Interviewer: The target is a peptidase C-terminal archaeal/bacterial domain-containing protein from an unclassified Streptomyces, with this sequence: MALVGTGRVWPGRSDYYDVVLRAYVTYSIYVLPERSSVDFDVRVYDENDNLVAWDLAPDSDAACTVTPRWTGNFRIFVDSARGVGNYTISIQP

The starting binder is a nanobody: QVQLQESGGGLVQAGGSLRLSCAASGTTSSIEATGWYRQAPGKEREFVATIINDGGTQYADSVKGRFTISRDNAKNTVYLQMNSLKPEDTAVYYCAVRWFPGRDSTDYYLYWGQGTQVTVSS

Predicted starting complex, target first:
């Protein structure tokens, strides 16, 4: 399954995406900024409010991987640590 | 709502060590990540290290193997152990916390300390 979305975030206000992810598949999540001056973070929660993947380092792309232990709903947050900007999010496969 | 106090900066010879502390107070229950950043004169602020509540860490490549971030949950304090210091590490070091209450909120705040100077002489 692939997901492609777009959005805009700023400090204090994040976006999120709810997706169903399959057990034992390794998903790669990419947040690609429109402009490199915006510092995006990514966070992934499972259904039980556990933070299961994250990238909080400030580079121009935020990326992380998750391999679920069960098929279920996951919530992916896109955050701005610095700056206001547009982004594209994708999940592979 | 969160106050941060850095300490432990100073002047040190190249090859030496310092330990920085970042103590948090206020509404600390939703602090999920604490990080260190640094800014040298005339340069952009750069990432140094971060630690999340479960103990996961990230480091900038320039400090890997020399710096260690750690957390004392009982004291609400995060430390940066800086070993094998180089003149290039000279900067004001800032701690920052990421405050986010969980999956049911889009709130995301970054709170900064006031900074502590680290100067590494050759």
């Amino acid at each position: 399954m692939a997901l492609v979305g777009t959005g805009r975030v700023w400090p204090g206000r994040s976006d999120y995406y709810d997706v169903v992810l399959r057990a034992y598949v390794t998903y790669s999540i990419y947040v690609l900024p429109e402009r490199s001056s915006v510092d995006f973070d990514v966070r992934v929660y499972d259904e039980n409010d556990n933070l299961v993947a994250w990238d909080l380092a400030p580079d121009s792309d935020a990326a992380c991987t998750v391999t679920p232990r069960w098929t279920g709903n996951f919530r992916i947050f896109v955050d701005s640590a610095r700056g206001v900007g547009n982004y594209t999010i994708s999940i592979q496969p | 709502q969160v106050q941060l106090q850095e300490s432990g900066g100073g002047l040190v010879q190249a090859g030496g060590s310092l330990r920085l502390s970042c103590a948090a107070s206020g509404t600390t229950s939703s602090i999920e990540a604490t990080g260190w950043y640094r800014q040298a004169p005339g340069k952009e602020r750069e990432f140094v290290a971060t630690i999340i509540n479960d103990g996961g860490t990230q480091y900038a490549d320039s400090v890997k193997g020399r710096f260690t971030i750690s957390r004392d949950n009982a004291k609400n304090t995060v430390y940066l152990q800086m070993n094998s210091l180089k003149p290039e590490d000279t900067a004001v070091y800032y701690c920052a916390v990421r405050w986010f209450p969980g999956r049911d909120s889009t709130d995301y705040y970054l709170y900064w300390g006031q900074g502590t100077q680290v100067t590494v002489s050759s």

Where do they meet?

Designer: All structures and binding outcomes here are computed predictions, not measurements. With each chain numbered sequentially, not by an antibody scheme, the binder's CDR3 loop crosses target strands bearing Asp41, Arg43 and Tyr45 and reaches target Gly12 and Ser14. CDR2 covers target Trp54. Each candidate is built on, and compared with, the best design so far, called the reference.

Interviewer: Binder Phe100 rests against target Arg43. Would F100T bind any differently?

Designer: Yes, more strongly in the prediction, so it becomes the reference. Threonine only grazes target Arg43 and Tyr45, but binder Glu32 now hydrogen-bonds to target Tyr45 and meets Leu51. Removing the ring may let CDR1 approach.

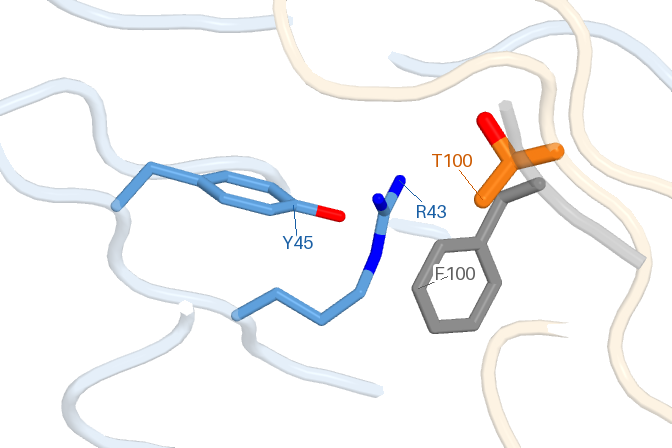
F100T beside target Arg43 and Tyr45, with the old side chain gray, the new one orange and target residues blue. Each close-up shows one of several predicted models, with close polar atoms joined by dashes; the description keeps to bonds found in a majority of the models.

Interviewer: Binder Leu110 contacts target Ala81. Quick check on L110V: gain, loss, or wash?

Designer: A predicted gain, carried forward. Valine keeps the same contact, so the reason is unclear; a shorter side chain may fit more easily.

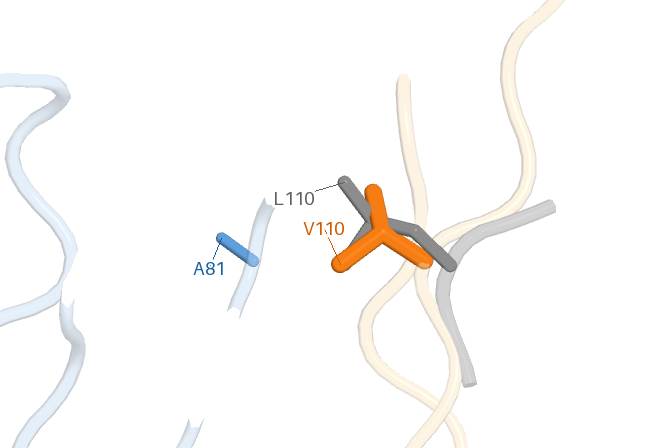
L110V beside target Ala81.

Interviewer: Binder Thr106 pairs backbones with target Ser14 and touches Tyr16. Characterise the effect of T106R.

Designer: Neutral: modelled binding is about the same, and the reference stays. Arginine keeps those contacts and forms a salt bridge with target Asp15, perhaps offset by repulsion from target Arg13.

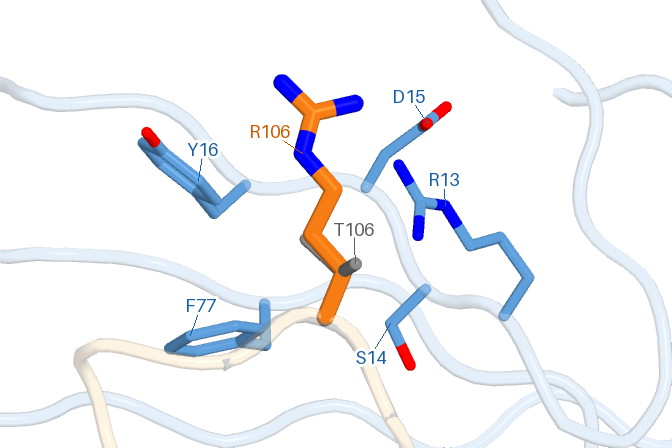
T106R among target Arg13, Ser14, Asp15 and Tyr16.

Interviewer: Binder Ile52 lies against target Leu51 and Trp54, and Thr106 against target Ser14 and Tyr16. What's the outcome of I52L with T106G?

Designer: A large predicted reduction, with no reliable bound arrangement. Leucine's different branching might fit poorly, or glycine might loosen the backbone pairing; neither substitution is isolated.

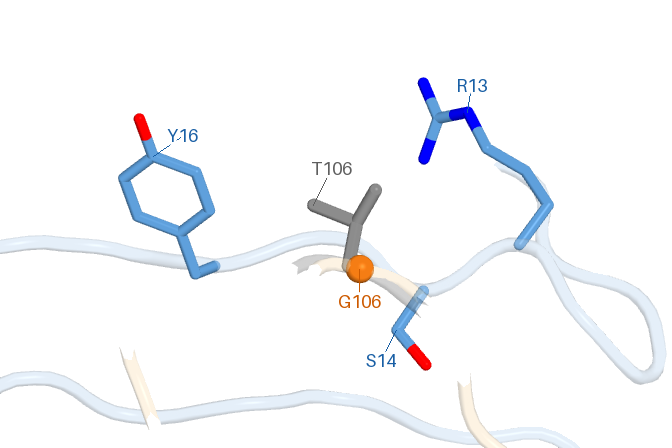
T106G near target Arg13, Ser14 and Tyr16.

Interviewer: Binder Arg98 forms a salt bridge with target Asp41 and hydrogen-bonds to the backbone of target Leu56. Does R98S weaken or strengthen binding?

Designer: It greatly weakens predicted binding. Serine makes no lasting contact, and binder Tyr108 stops packing against Asp41. Arginine's reach and charge probably anchor this region.

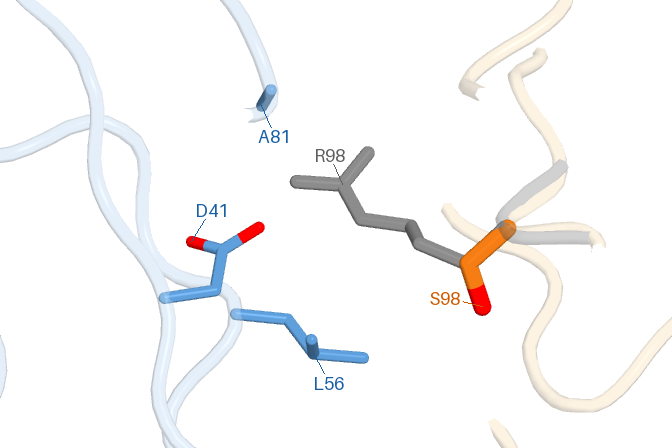
R98S with target Asp41, Leu56 and Ala81.

Interviewer: Binder Tyr109 leans on target Gly12. My colleague thinks Y109S binds more poorly. Is that true?

Designer: The prediction agrees, by a wide margin, and the binder's placement becomes uncertain. That small contact hardly explains it; the ring may also support the loop's shape.

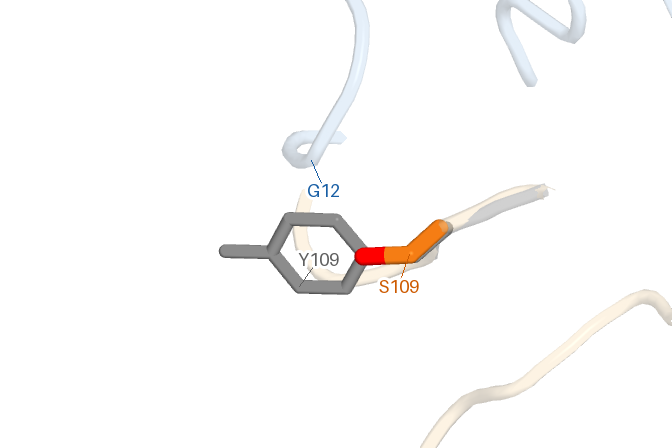
Y109S laid onto the reference pose beside target Gly12.

Interviewer: Binder Tyr108 pairs backbones with target Gly12, hydrogen-bonds to Asp41 and nestles against Arg43, Asp79 and Ser80. Would Y108R bind any differently?

Designer: Yes, far more weakly in the model, with no dependable pose. Despite the nearby acids, arginine probably cannot replace the ring and hydroxyl, and target Arg43 may repel it.

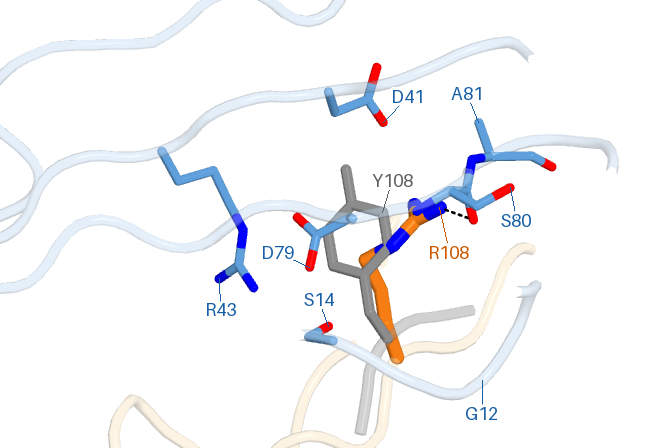
Y108R among target Gly12, Asp41, Arg43, Asp79 and Ser80.

Interviewer: Binder Glu32 hydrogen-bonds to target Tyr45 and touches Leu51. Is E32V a gain, loss, or wash?

Designer: A predicted wash, so Glu32 stays. Valine only brushes both residues, which suggests the hydrogen bond is dispensable and does not by itself explain the F100T gain.

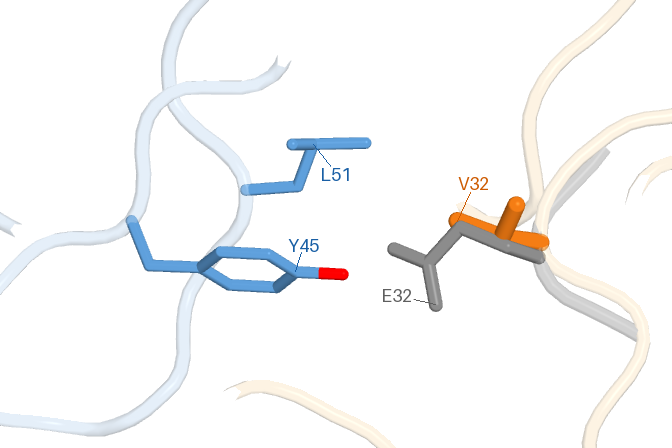
E32V beside target Tyr45 and Leu51.

Interviewer: Back to binder Arg98, the partner of target Asp41 and Leu56. Characterise R98L.

Designer: Unfavourable: computed binding suffers badly, and no clear pose emerges. Hydrophobic bulk serves no better than serine, again pointing to a need for positive charge and hydrogen bonding.

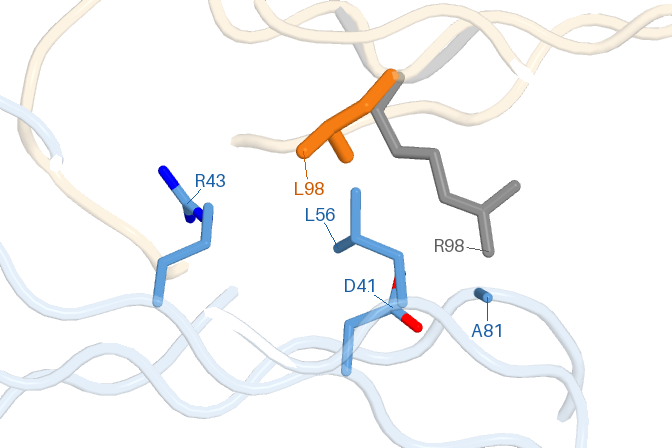
R98L laid onto the reference pose near target Asp41, Arg43 and Leu56.

Interviewer: Binder Arg103 spans target Tyr45, Arg75 and Phe77, bonding to Asp49 and the Asp46 backbone. Binder Glu32 meets target Tyr45, and Tyr109 meets target Gly12. What's the outcome of E32R, R103Y and Y109W together?

Designer: A predicted reduction. Tyr103 loses the Asp49 salt bridge and the Asp46 bond, Arg32 has no steady partner, and Trp109 adds target Pro11. Binder Arg98 also loses its bond to target Leu56. The lost polar contacts may be responsible, but no single substitution can be blamed.

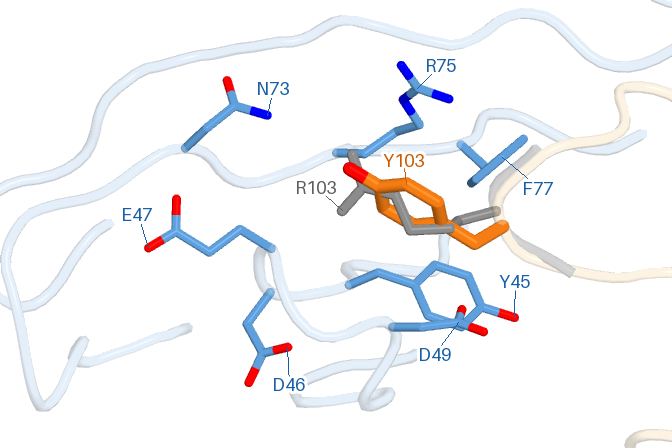
R103Y among target Tyr45, Asp46, Asp49, Arg75 and Phe77.

Interviewer: Binder Pro101 has no consistent target contact. Does P101A weaken or strengthen binding?

Designer: It weakens modelled binding. Alanine also lacks a partner, but binder Arg103 loses its bond to target Asp46, while binder Asp104 gains a salt bridge to target Arg75. The effect is probably indirect, through loop shape.

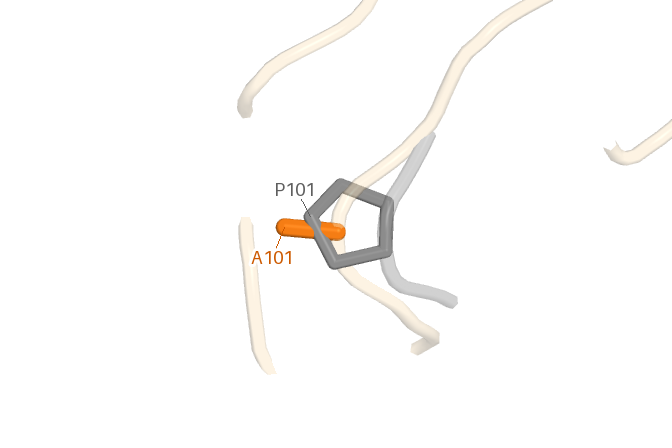
P101A, with no target residue close enough to draw.

Interviewer: Binder Thr106 still sits on target Ser14 and Tyr16. My colleague expects poorer binding from T106F. Your opinion?

Designer: Much poorer, according to the prediction. Phenylalanine keeps the backbone bond and touches target Arg13 and Tyr16, but loses packing against Ser14. Since arginine is tolerated, the rigid ring is a likelier problem than size alone.

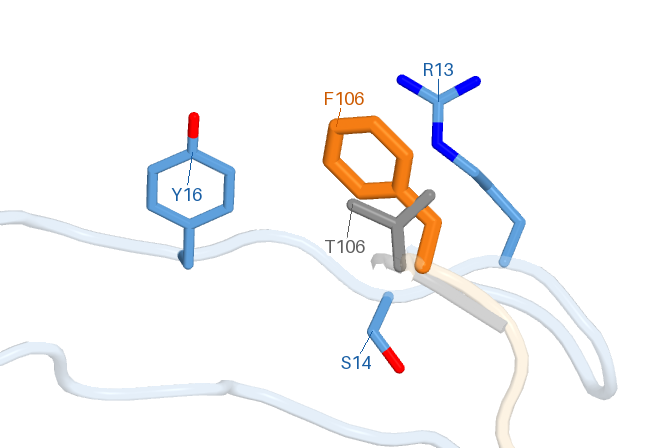
T106F beside target Arg13, Ser14 and Tyr16.

Interviewer: Binder Thr100 skims target Arg43 and Tyr45. Would T100E change binding?

Designer: Yes, it is predicted to be far weaker, with no trustworthy pose. Glutamate might seem a natural partner for Arg43, but stripping water from its charge could cost more than pairing returns.

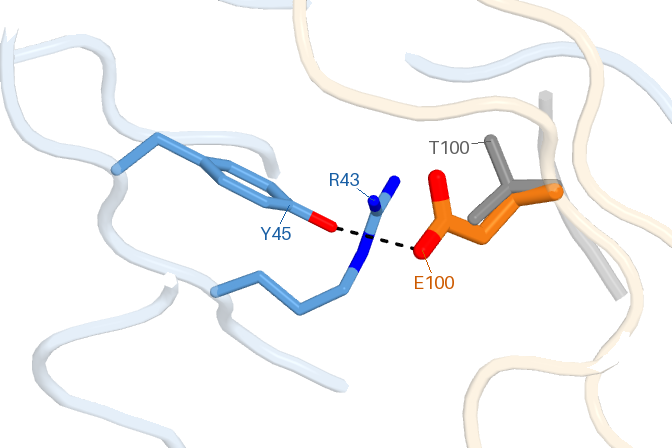
T100E beside target Arg43 and Tyr45.

Interviewer: Binder Asn53 and Pro101 lack steady contacts, while Thr106 meets target Ser14 and Tyr16. N53R, P101G and T106R together: gain, loss, or wash?

Designer: A computed gain, and all three enter the reference. Arg53 just reaches target Asp49, Arg106 bridges to target Asp15, and binder Thr100 settles against target Arg43. Gly101 has no partner. T106R alone is neutral, so the benefit presumably involves Arg53's charge, glycine's flexibility or the combination.

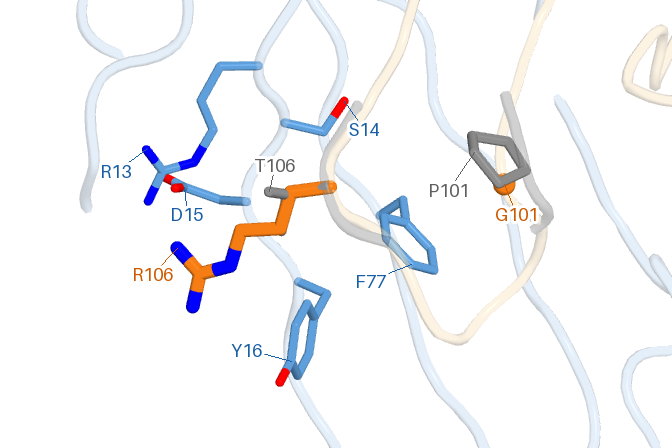
T106R and P101G, with target Arg13, Ser14, Asp15 and Tyr16.

Interviewer: Binder Arg103 contacts target Tyr45, Asp49 and Arg75; Ser105 grazes target Phe77; Tyr108 bonds to target Asp41. Characterise R103I, S105G and Y108D together.

Designer: Very unfavourable in the model, which cannot place the binder reliably. Putting aspartate beside target Asp41 and Asp79 is a plausible cause, though the other substitutions may contribute.

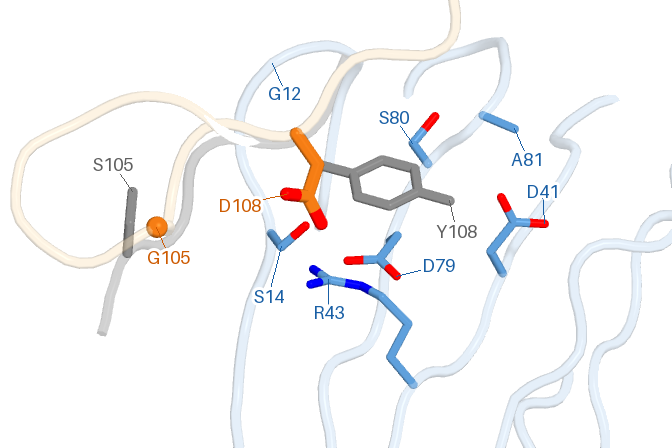
Y108D and S105G laid onto the reference pose, with target Gly12, Asp41, Arg43 and Asp79.

Interviewer: Neither Asp54 nor Trp99 of the binder steadily touches the target. What's the outcome of D54G with W99L?

Designer: A predicted improvement, and both join the reference. Neither new residue makes a lasting contact, so contacts don't explain it. The loops may adopt their bound shapes more readily.

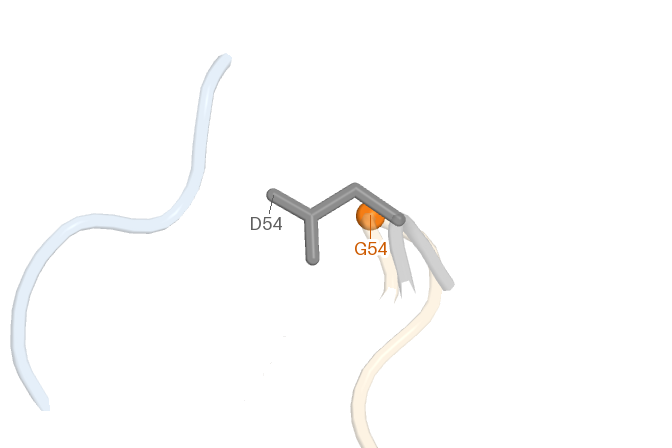
D54G, with no target residue near enough to show.

Interviewer: Binder Arg98 holds target Asp41 and Leu56, Thr100 contacts target Arg43, and Asp107 brushes target Gly12. Do R98K, T100G and D107E together weaken or strengthen binding?

Designer: They sharply weaken predicted binding. Lysine retains the salt bridge and backbone bond but not the Leu56 packing, Gly100 leaves Arg43, and Glu107 still only brushes Gly12. Binder Glu32 and Tyr37 lose contacts too. Small losses may add up, but the blame cannot be divided.

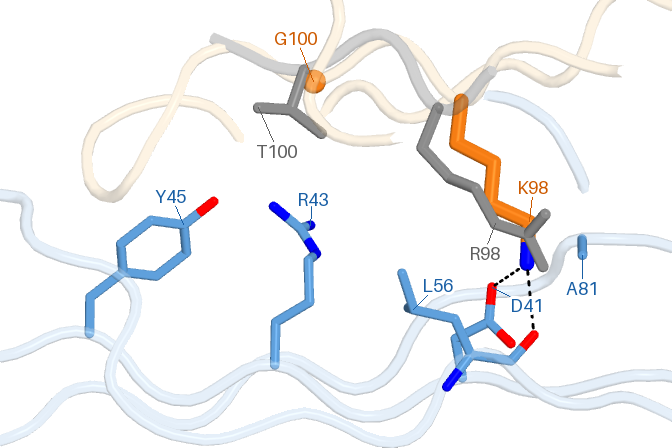
R98K and T100G near target Asp41, Arg43, Tyr45 and Leu56.

Interviewer: Binder Gly102 lightly touches the patch around target Tyr45, Arg106 lies along target Arg13, Ser14 and Tyr16, and Val110 meets target Ala81. Is my colleague right that G102P, R106T and V110L together bind more poorly?

Designer: Yes, far more poorly as modelled, with no convincing pose. Thr106 and Leu110 both allow a pose in earlier designs, so proline's backbone constraint is the main suspect, although V110L also reverses a gain.

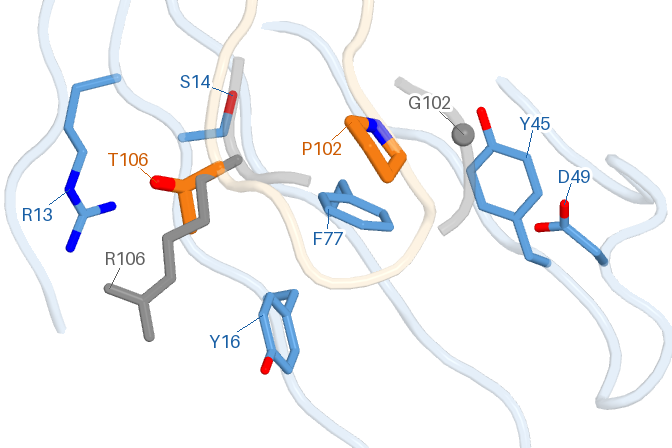
R106T and G102P with target Arg13, Ser14, Tyr16, Tyr45, Asp49 and Phe77.

Interviewer: Binder Ile52 rests on target Leu51 and Trp54, and Ser105 skims target Phe77. Would I52H with S105K bind any differently?

Designer: Yes, much more weakly in the prediction. Histidine adds a hydrogen bond to Trp54 and contact with target Leu56, while lysine still only skims Phe77. Binder Glu32 loses its packing, and binder Tyr37 its bond to Leu56. A polar ring may suit this hydrophobic patch poorly, but lysine could share the blame.

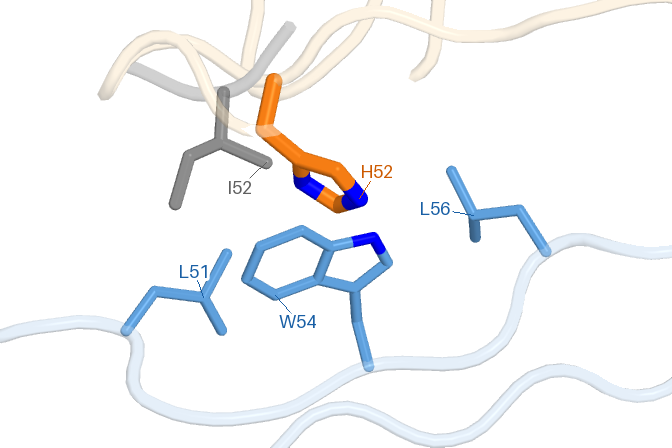
I52H beside target Leu51, Trp54 and Leu56.

Interviewer: Which design comes out best overall?

Designer: The one carrying N53R, D54G, W99L, F100T, P101G, T106R and L110V. It is predicted to bind far better than the start, with a confidently modelled interface: QVQLQESGGGLVQAGGSLRLSCAASGTTSSIEATGWYRQAPGKEREFVATIIRGGGTQYADSVKGRFTISRDNAKNTVYLQMNSLKPEDTAVYYCAVRLTGGRDSRDYYVYWGQGTQVTVSS

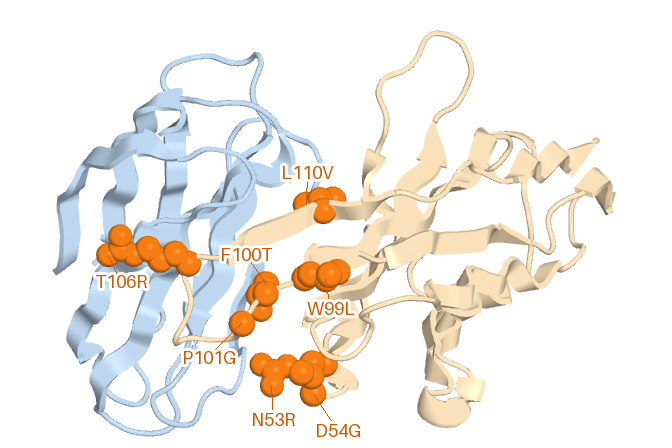
The final complex, with the target pale blue, the binder pale orange and side chains that differ from the start as orange spheres.

Interviewer: What does this target want from a binder?

Designer: The predictions favour binder Arg98 and Tyr108 converging on target Asp41, with Tyr109's ring beside target Gly12. They prefer compact, uncharged residues nearby: Thr100 against target Arg43 and Val110 against target Ala81. Binder position 106 pairs backbones with target Ser14 and accepts threonine or arginine, while position 32 tolerates glutamate or valine.

Less certainly, because the evidence comes from combined substitutions, they favour hydrophobic Ile52 on target Leu51 and Trp54, and binder Arg53 and Arg103 near target Asp49, with which Arg53 forms a salt bridge in the final design. Binder positions without steady contacts also seem to matter: Gly54, Leu99 and Gly101 arrive in improved candidates, whereas Ala101 alone lowers predicted binding.

On the binder, the predictions argue against removing the positive charge at 98, replacing the rings at 108 or 109 with non-aromatic side chains, and placing glutamate at 100 or phenylalanine at 106. Proline at 102 is probably best avoided too.